# Antibody replacements against signal recognition particle 19 kDa protein

The target is signal recognition particle 19 kDa protein from Ignisphaera, possibly a single domain of it.

Target sequence: MDAIMDVKILWMHYFDCSLPRRLGRKLPKHLCIERPKPDEILDACKEIGISCEYLENKKYPRIWYKLSGMILAHTAERKYQLLKKIAVIMLKRRRSKTST

Starting antibody Fv, with heavy (HC) and light (LC) chains each numbered sequentially: VH: EVKLHQSGAELVNPGASVKISCKAPGYSFSSGYVEWVKQRPGHGLEWIGEIYLDSGKANYNEKFKDKATFTADTSSNTAYMQLSSLTSDDSAVYYCAKGAFIYWGQGTTVTVSS VL: DIELTQSPSSMYASLGERVTITCKASQDINYFLNWFQQKPGKSPKTLIYHADVLEDGVPSRFSGSGSGQDYSLIISSLEFEDMGIYYCLQLYSTKSTFGGGTKLELK

All structures here are computed, and every gain, loss or preservation of binding is a prediction rather than a measurement.

## Round 1: HC G32D, LC Y92F and LC T94S

The starting design is the first reference. Its HC G32 grazes target E47 and R93, LC Y92 packs against target R95 and hydrogen-bonds to it through the backbone, and LC T94 rests on target K97.

Predicted binding is reduced. LC F92 keeps both contacts, but LC S94 has no steady partner, and HC D32 presses an acid against target E47. Charge repulsion plausibly contributes, though the replacements are not tested separately.

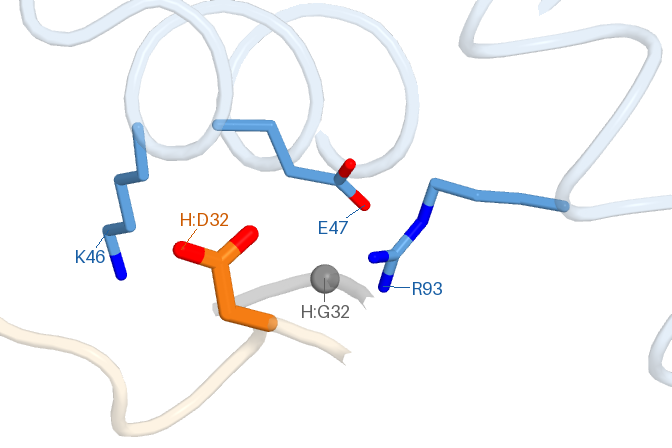
HC G32D beside target K46, E47 and R93, with the old side chain gray, the new one orange and target residues blue. These views use one predicted model apiece and draw its polar contacts as dashes; the text goes by what most predictions agree on, which may be fewer bonds.

## Round 2: HC I102Y

HC I102, in CDR-H3, only brushes target K85.

The replacement sharply reduces predicted binding, and no reliable complex emerges. Tyrosine may be too bulky or too polar for this spot.

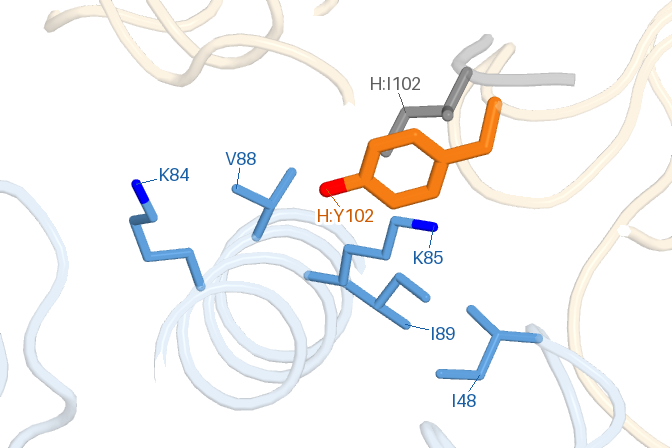
HC I102Y among target I48, K84, K85, V88 and I89.

## Round 3: LC E55F

LC E55, in CDR-L2, forms a salt bridge with target K85.

Predicted binding improves, and this design becomes the reference. LC F55 hardly reaches K85. HC G99 gains a backbone hydrogen bond to target E47, while LC Y49 and LC D56 lose contacts with target Q81. These shifts do not clearly explain the gain, but the salt bridge appears dispensable.

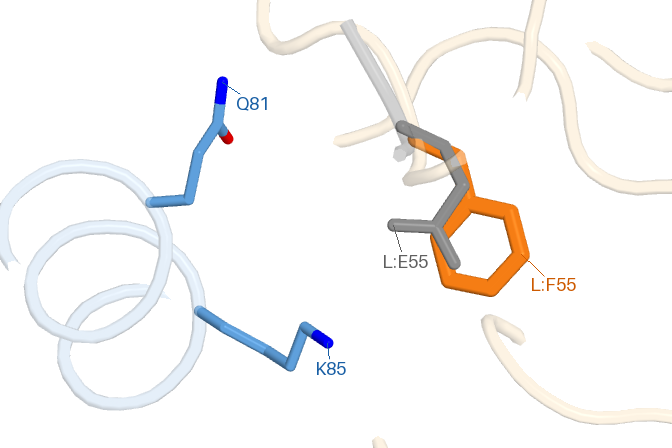
LC E55F near target Q81 and K85.

## Round 4: LC Y31K

LC Y31, in CDR-L1, lies against target H30.

With lysine here, predicted binding is greatly reduced. LC K31 still touches H30, but LC H50 and LC D52 lose their hydrogen bonds to that residue. A flexible, positive side chain probably supports this patch less well than a ring does.

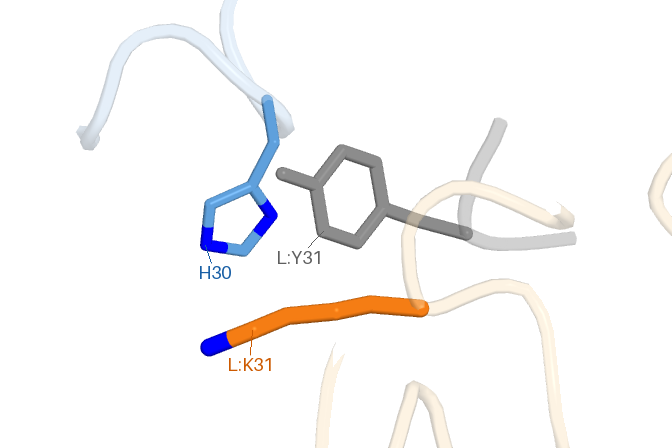
LC Y31K beside target H30.

## Round 5: HC V34T

HC V34, in CDR-H1, has no lasting contact with the target.

Predicted binding is essentially unchanged, and the reference stays. Threonine makes no steady contact either, and its valine-like shape probably disturbs little.

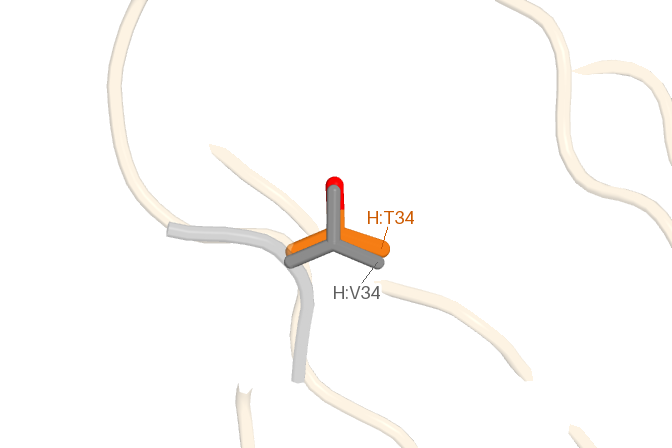
HC V34T, with no target residue close enough to draw.

## Round 6: HC Y52D, HC D54E and LC V53I

In the reference, HC Y52 has no steady target contact. HC D54 pairs with target R93 while lying near the like-charged target D43, and LC V53 packs on target L31 and K84.

Together these replacements improve predicted binding, so all three join LC E55F in the new reference. HC D52 remains unengaged, HC E54 loses the salt bridge while staying near D43, and LC I53 packs on K84. Elsewhere, HC E35 and HC E50 gain salt bridges to target K92, and HC E50 hydrogen-bonds to target S96. Better pairing around K92 may help, but this round cannot assign credit.

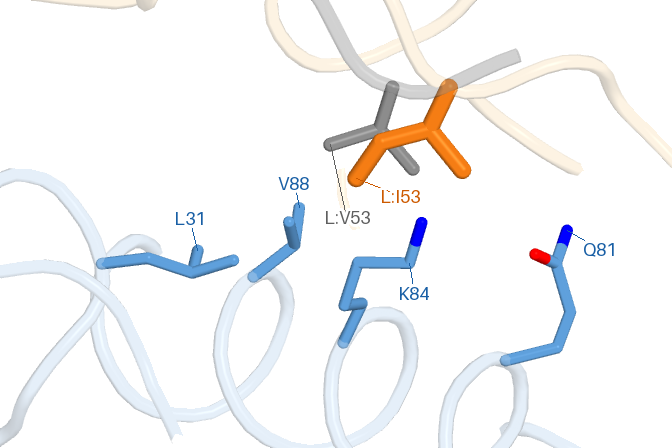
LC V53I among target L31, Q81, K84 and V88.

## Round 7: LC I53V

This reverses one of the previous replacements, at the CDR-L2 position that rests on target K84.

Predicted binding is reduced, so isoleucine stays. Valine still meets K84, and hydrogen bonds to target H30 return, but HC K57 and HC N59 lose theirs to the backbone of target S96, K97 and S99. The reversal shows that isoleucine contributes, perhaps because its extra carbon seats the antibody better.

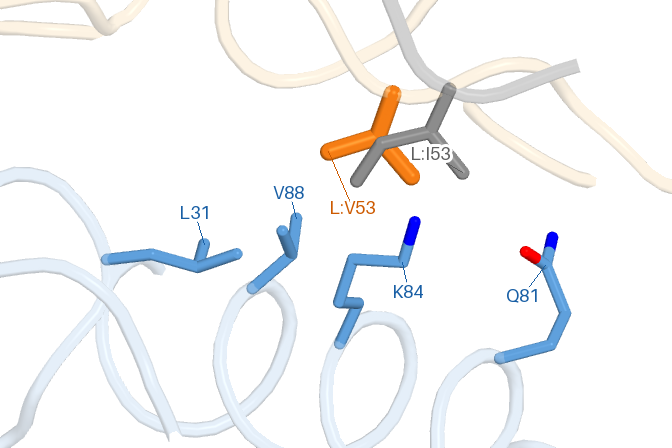
LC I53V among target L31, Q81, K84 and V88.

## Round 8: HC E50L, HC A100K and LC L91K

All three original residues meet target K92: HC E50 through a salt bridge, the others through packing. HC E50 also hydrogen-bonds to target S96.

Predicted binding falls steeply, leaving no trustworthy pose. Removing an acid and placing two lysines around a target lysine probably turns attraction into repulsion.

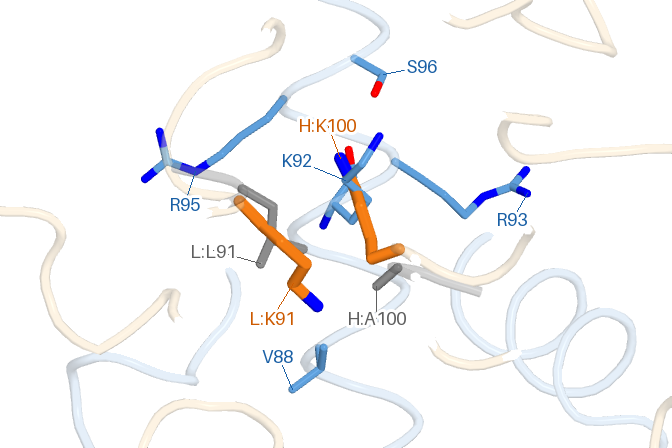
HC A100K and LC L91K, overlaid on the reference pose, near target V88, K92, R93, R95 and S96.

## Round 9: HC F29Y, HC S31E and HC K57L

HC F29 makes no steady contact, and HC S31 skims target D43, K46, E47 and R93. HC K57 hydrogen-bonds to the backbone of target K97 and S99.

A large reduction in predicted binding follows. HC Y29 and HC L57 hold no steady contacts, while HC E31 packs on K46 but brings its charge near D43. Both repulsion and the lost hydrogen bonds could matter.

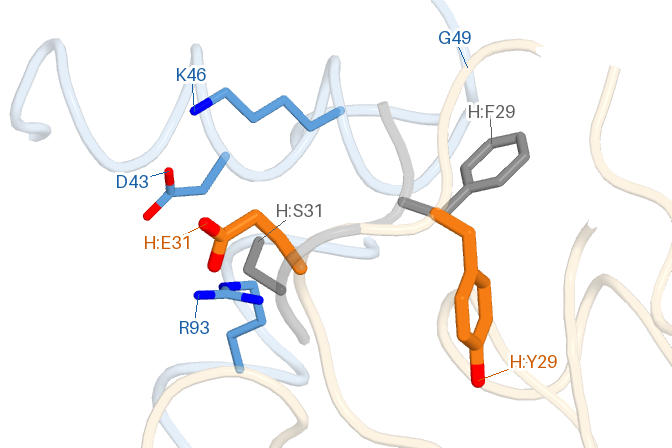
HC S31E and HC F29Y near target D43, K46, G49 and R93.

## Round 10: HC Y103V, LC Y31D and LC Y49I

Each of these tyrosines lies against the target: HC Y103 on I48, LC Y31 on H30, and the framework residue LC Y49 on K85 and V88.

Predicted binding is much reduced, and the complex cannot be modelled with confidence. Losing three broad rings probably removes too much packing surface, though their individual shares are unknown.

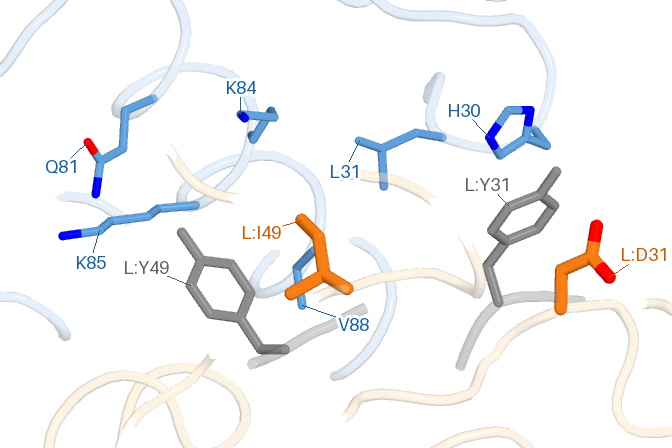
LC Y49I and LC Y31D near target H30, L31, Q81, K84, K85 and V88.

## Round 11: LC Y49T, LC D56K and LC Y92S

LC Y49 covers target K85 and V88. LC D56 now forms a salt bridge with K85, despite lying near the acidic target E77. LC Y92 packs and hydrogen-bonds at target R95.

The combination heavily reduces predicted binding. LC T49 scarcely reaches V88, LC K56 only grazes target Q81, and LC S92 keeps just the backbone bond, which needs no particular side chain. Lost packing and the lost charge pair are likely causes.

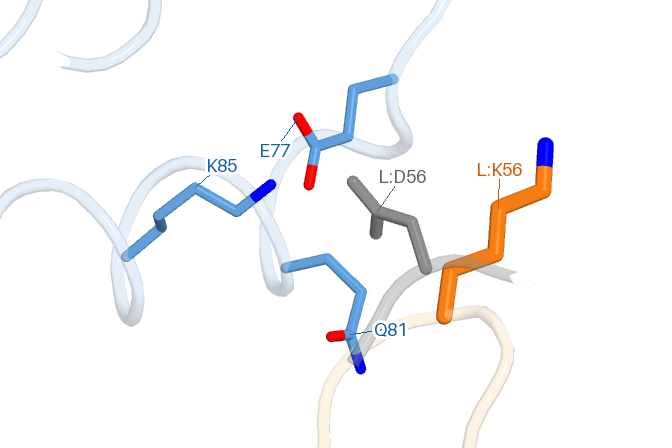
LC D56K near target E77, Q81 and K85.

## Round 12: HC K98H, HC A100M and LC Y31S

HC K98 forms a salt bridge with target E47, HC A100 sits against target K92, and LC Y31 against target H30.

Predicted binding is far lower, with no dependable pose. Histidine is shorter than lysine and mostly neutral, methionine may crowd K92, and serine offers no ring. Any of these could be responsible.

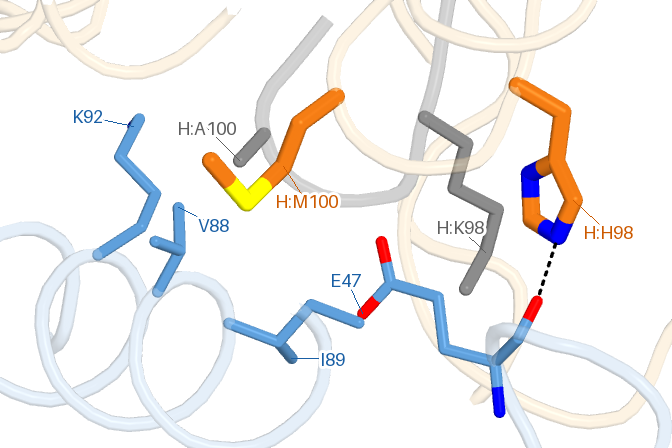
HC A100M and HC K98H near target E47, V88, I89 and K92.

## Round 13: LC Y31H

The tyrosine that packs on target H30 is again replaced alone.

Predicted binding is about the same, and the reference keeps tyrosine. LC H31 preserves the packing, and LC H50 gains a hydrogen bond to the backbone of target H30. The contrast with lysine suggests that a flat aromatic ring matters more than the tyrosine hydroxyl.

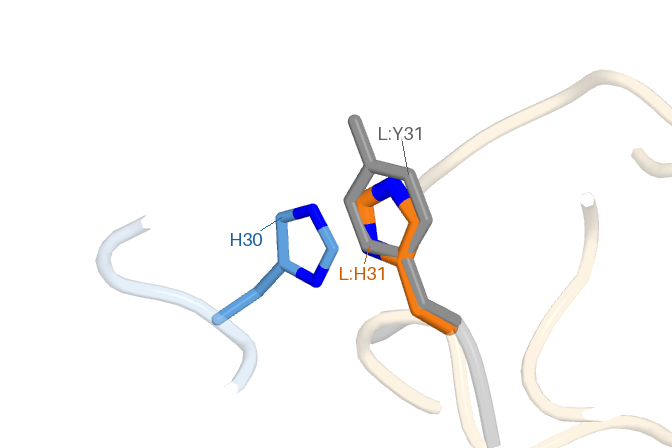
LC Y31H beside target H30.

## Round 14: HC G32Y, HC K57N and LC L54T

HC G32 lightly contacts target E47 and R93, HC K57 bonds to the backbone of target K97 and S99, and the backbone of LC L54 bonds to target Q81.

These replacements reduce predicted binding. HC Y32 packs on E47 and R93, but HC N57 has no steady contact, LC T54 only brushes Q81, and HC G99 loses its bond to E47. The added packing apparently fails to repay the lost hydrogen bonds.

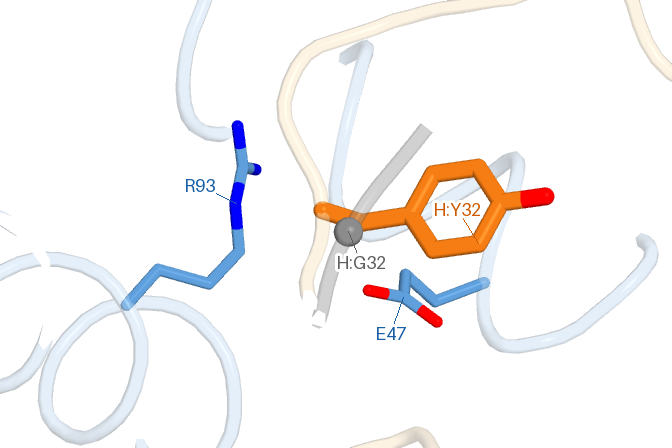
HC G32Y beside target E47 and R93.

## Round 15: HC G32Y, LC Y49Q and LC D56T

HC G32 sits at the edge of target E47 and R93. LC Y49 packs on target K85 and V88, and LC D56 pairs with K85.

Predicted binding drops markedly, and the pose becomes uncertain. Since HC Y32 allowed a pose in the previous round, stripping both partners from K85 is a plausible cause, though not an isolated one.

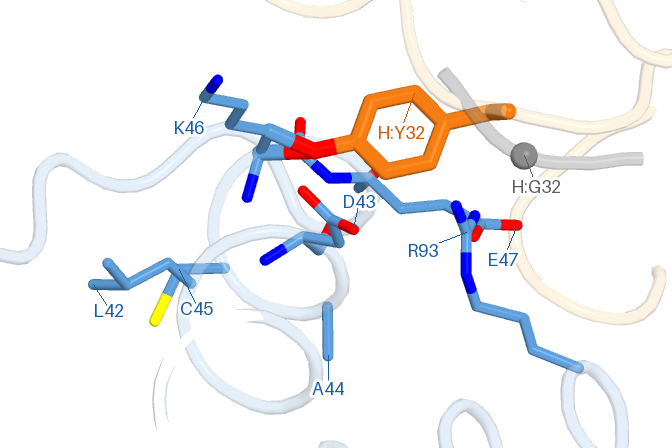
HC G32Y near target L42 through E47 and R93.

## Round 16: HC S31Y

HC S31, in CDR-H1, makes only glancing contact with target D43, K46, E47 and R93.

Predicted binding is reduced. Tyrosine packs on D43 and K46, and HC E54 gains a salt bridge to R93, but HC K57 and HC N59 lose their bonds to the backbone of target S96, K97 and S99. The larger side chain may shift the heavy chain, trading one set of contacts for another.

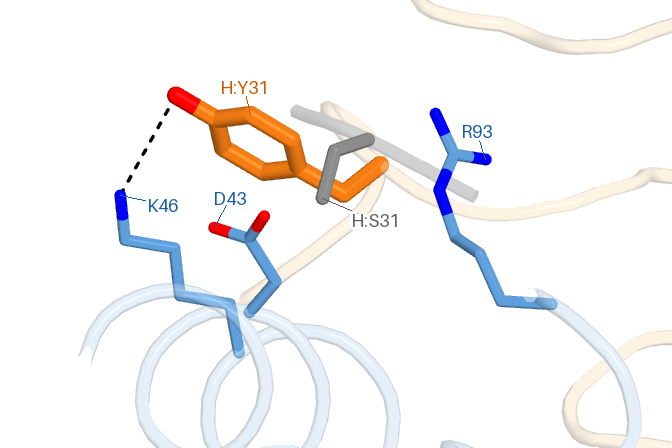
HC S31Y near target D43, K46 and R93.

## Round 17: HC G32Y, HC I102F and LC Y31K

HC G32 is just within reach of target E47 and R93, as HC I102 is of target K85. LC Y31 packs on target H30.

The result is a large reduction in predicted binding. HC Y32 packs on E47, HC F102 on target K85, V88 and I89, and LC K31 on H30, while HC K98 loses its salt bridge to E47. LC Y31K was very costly alone, so the two new rings cannot be judged here.

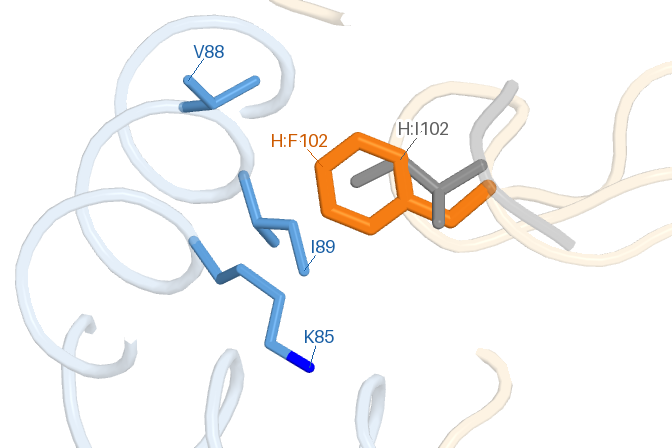
HC I102F against target K85, V88 and I89.

## The final design and what the target favors

The best design is the round 6 reference, carrying HC Y52D, HC D54E, LC V53I and LC E55F. Its predicted binding is greatly improved over the start, and its interface is modelled with confidence.

Final sequences: VH: EVKLHQSGAELVNPGASVKISCKAPGYSFSSGYVEWVKQRPGHGLEWIGEIDLESGKANYNEKFKDKATFTADTSSNTAYMQLSSLTSDDSAVYYCAKGAFIYWGQGTTVTVSS VL: DIELTQSPSSMYASLGERVTITCKASQDINYFLNWFQQKPGKSPKTLIYHADILFDGVPSRFSGSGSGQDYSLIISSLEFEDMGIYYCLQLYSTKSTFGGGTKLELK

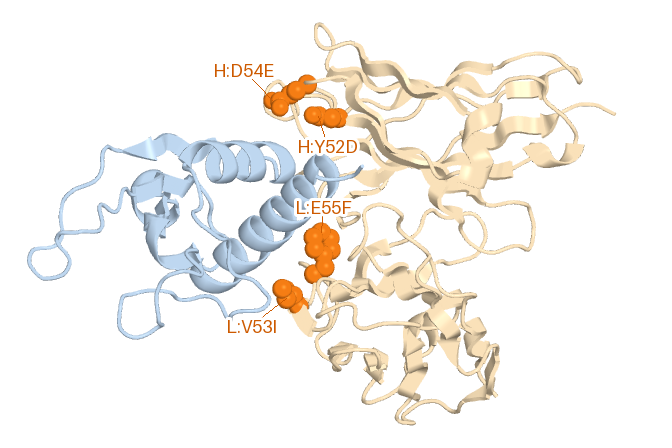
The final complex, with the target pale blue, the antibody pale orange and side chains that differ from the start as orange spheres.

The predictions favor acids at HC 35 and HC 50 around target K92, with uncharged packing from HC A100, HC F101 and LC L91. They also favor HC K98 opposite target E47, LC D56 opposite target K85, and HC K57 and HC N59 reaching the backbone near the target's C terminus. Aromatic residues supply much of the packing: HC Y103 on target I48, LC Y49 on target K85 and V88, and LC F32 and LC Y92 on target R95. Support for these positions comes from modelled contacts and combined replacements.

Single replacements give firmer guidance. The predictions prefer tyrosine or histidine to lysine at LC 31, isoleucine to valine at LC 53, and phenylalanine to glutamate at LC 55. They disfavor tyrosine at HC 31 and HC 102. More tentatively, they argue against new acids facing target D43 or E47, lysines around target K92, and extra bulk that costs existing hydrogen bonds.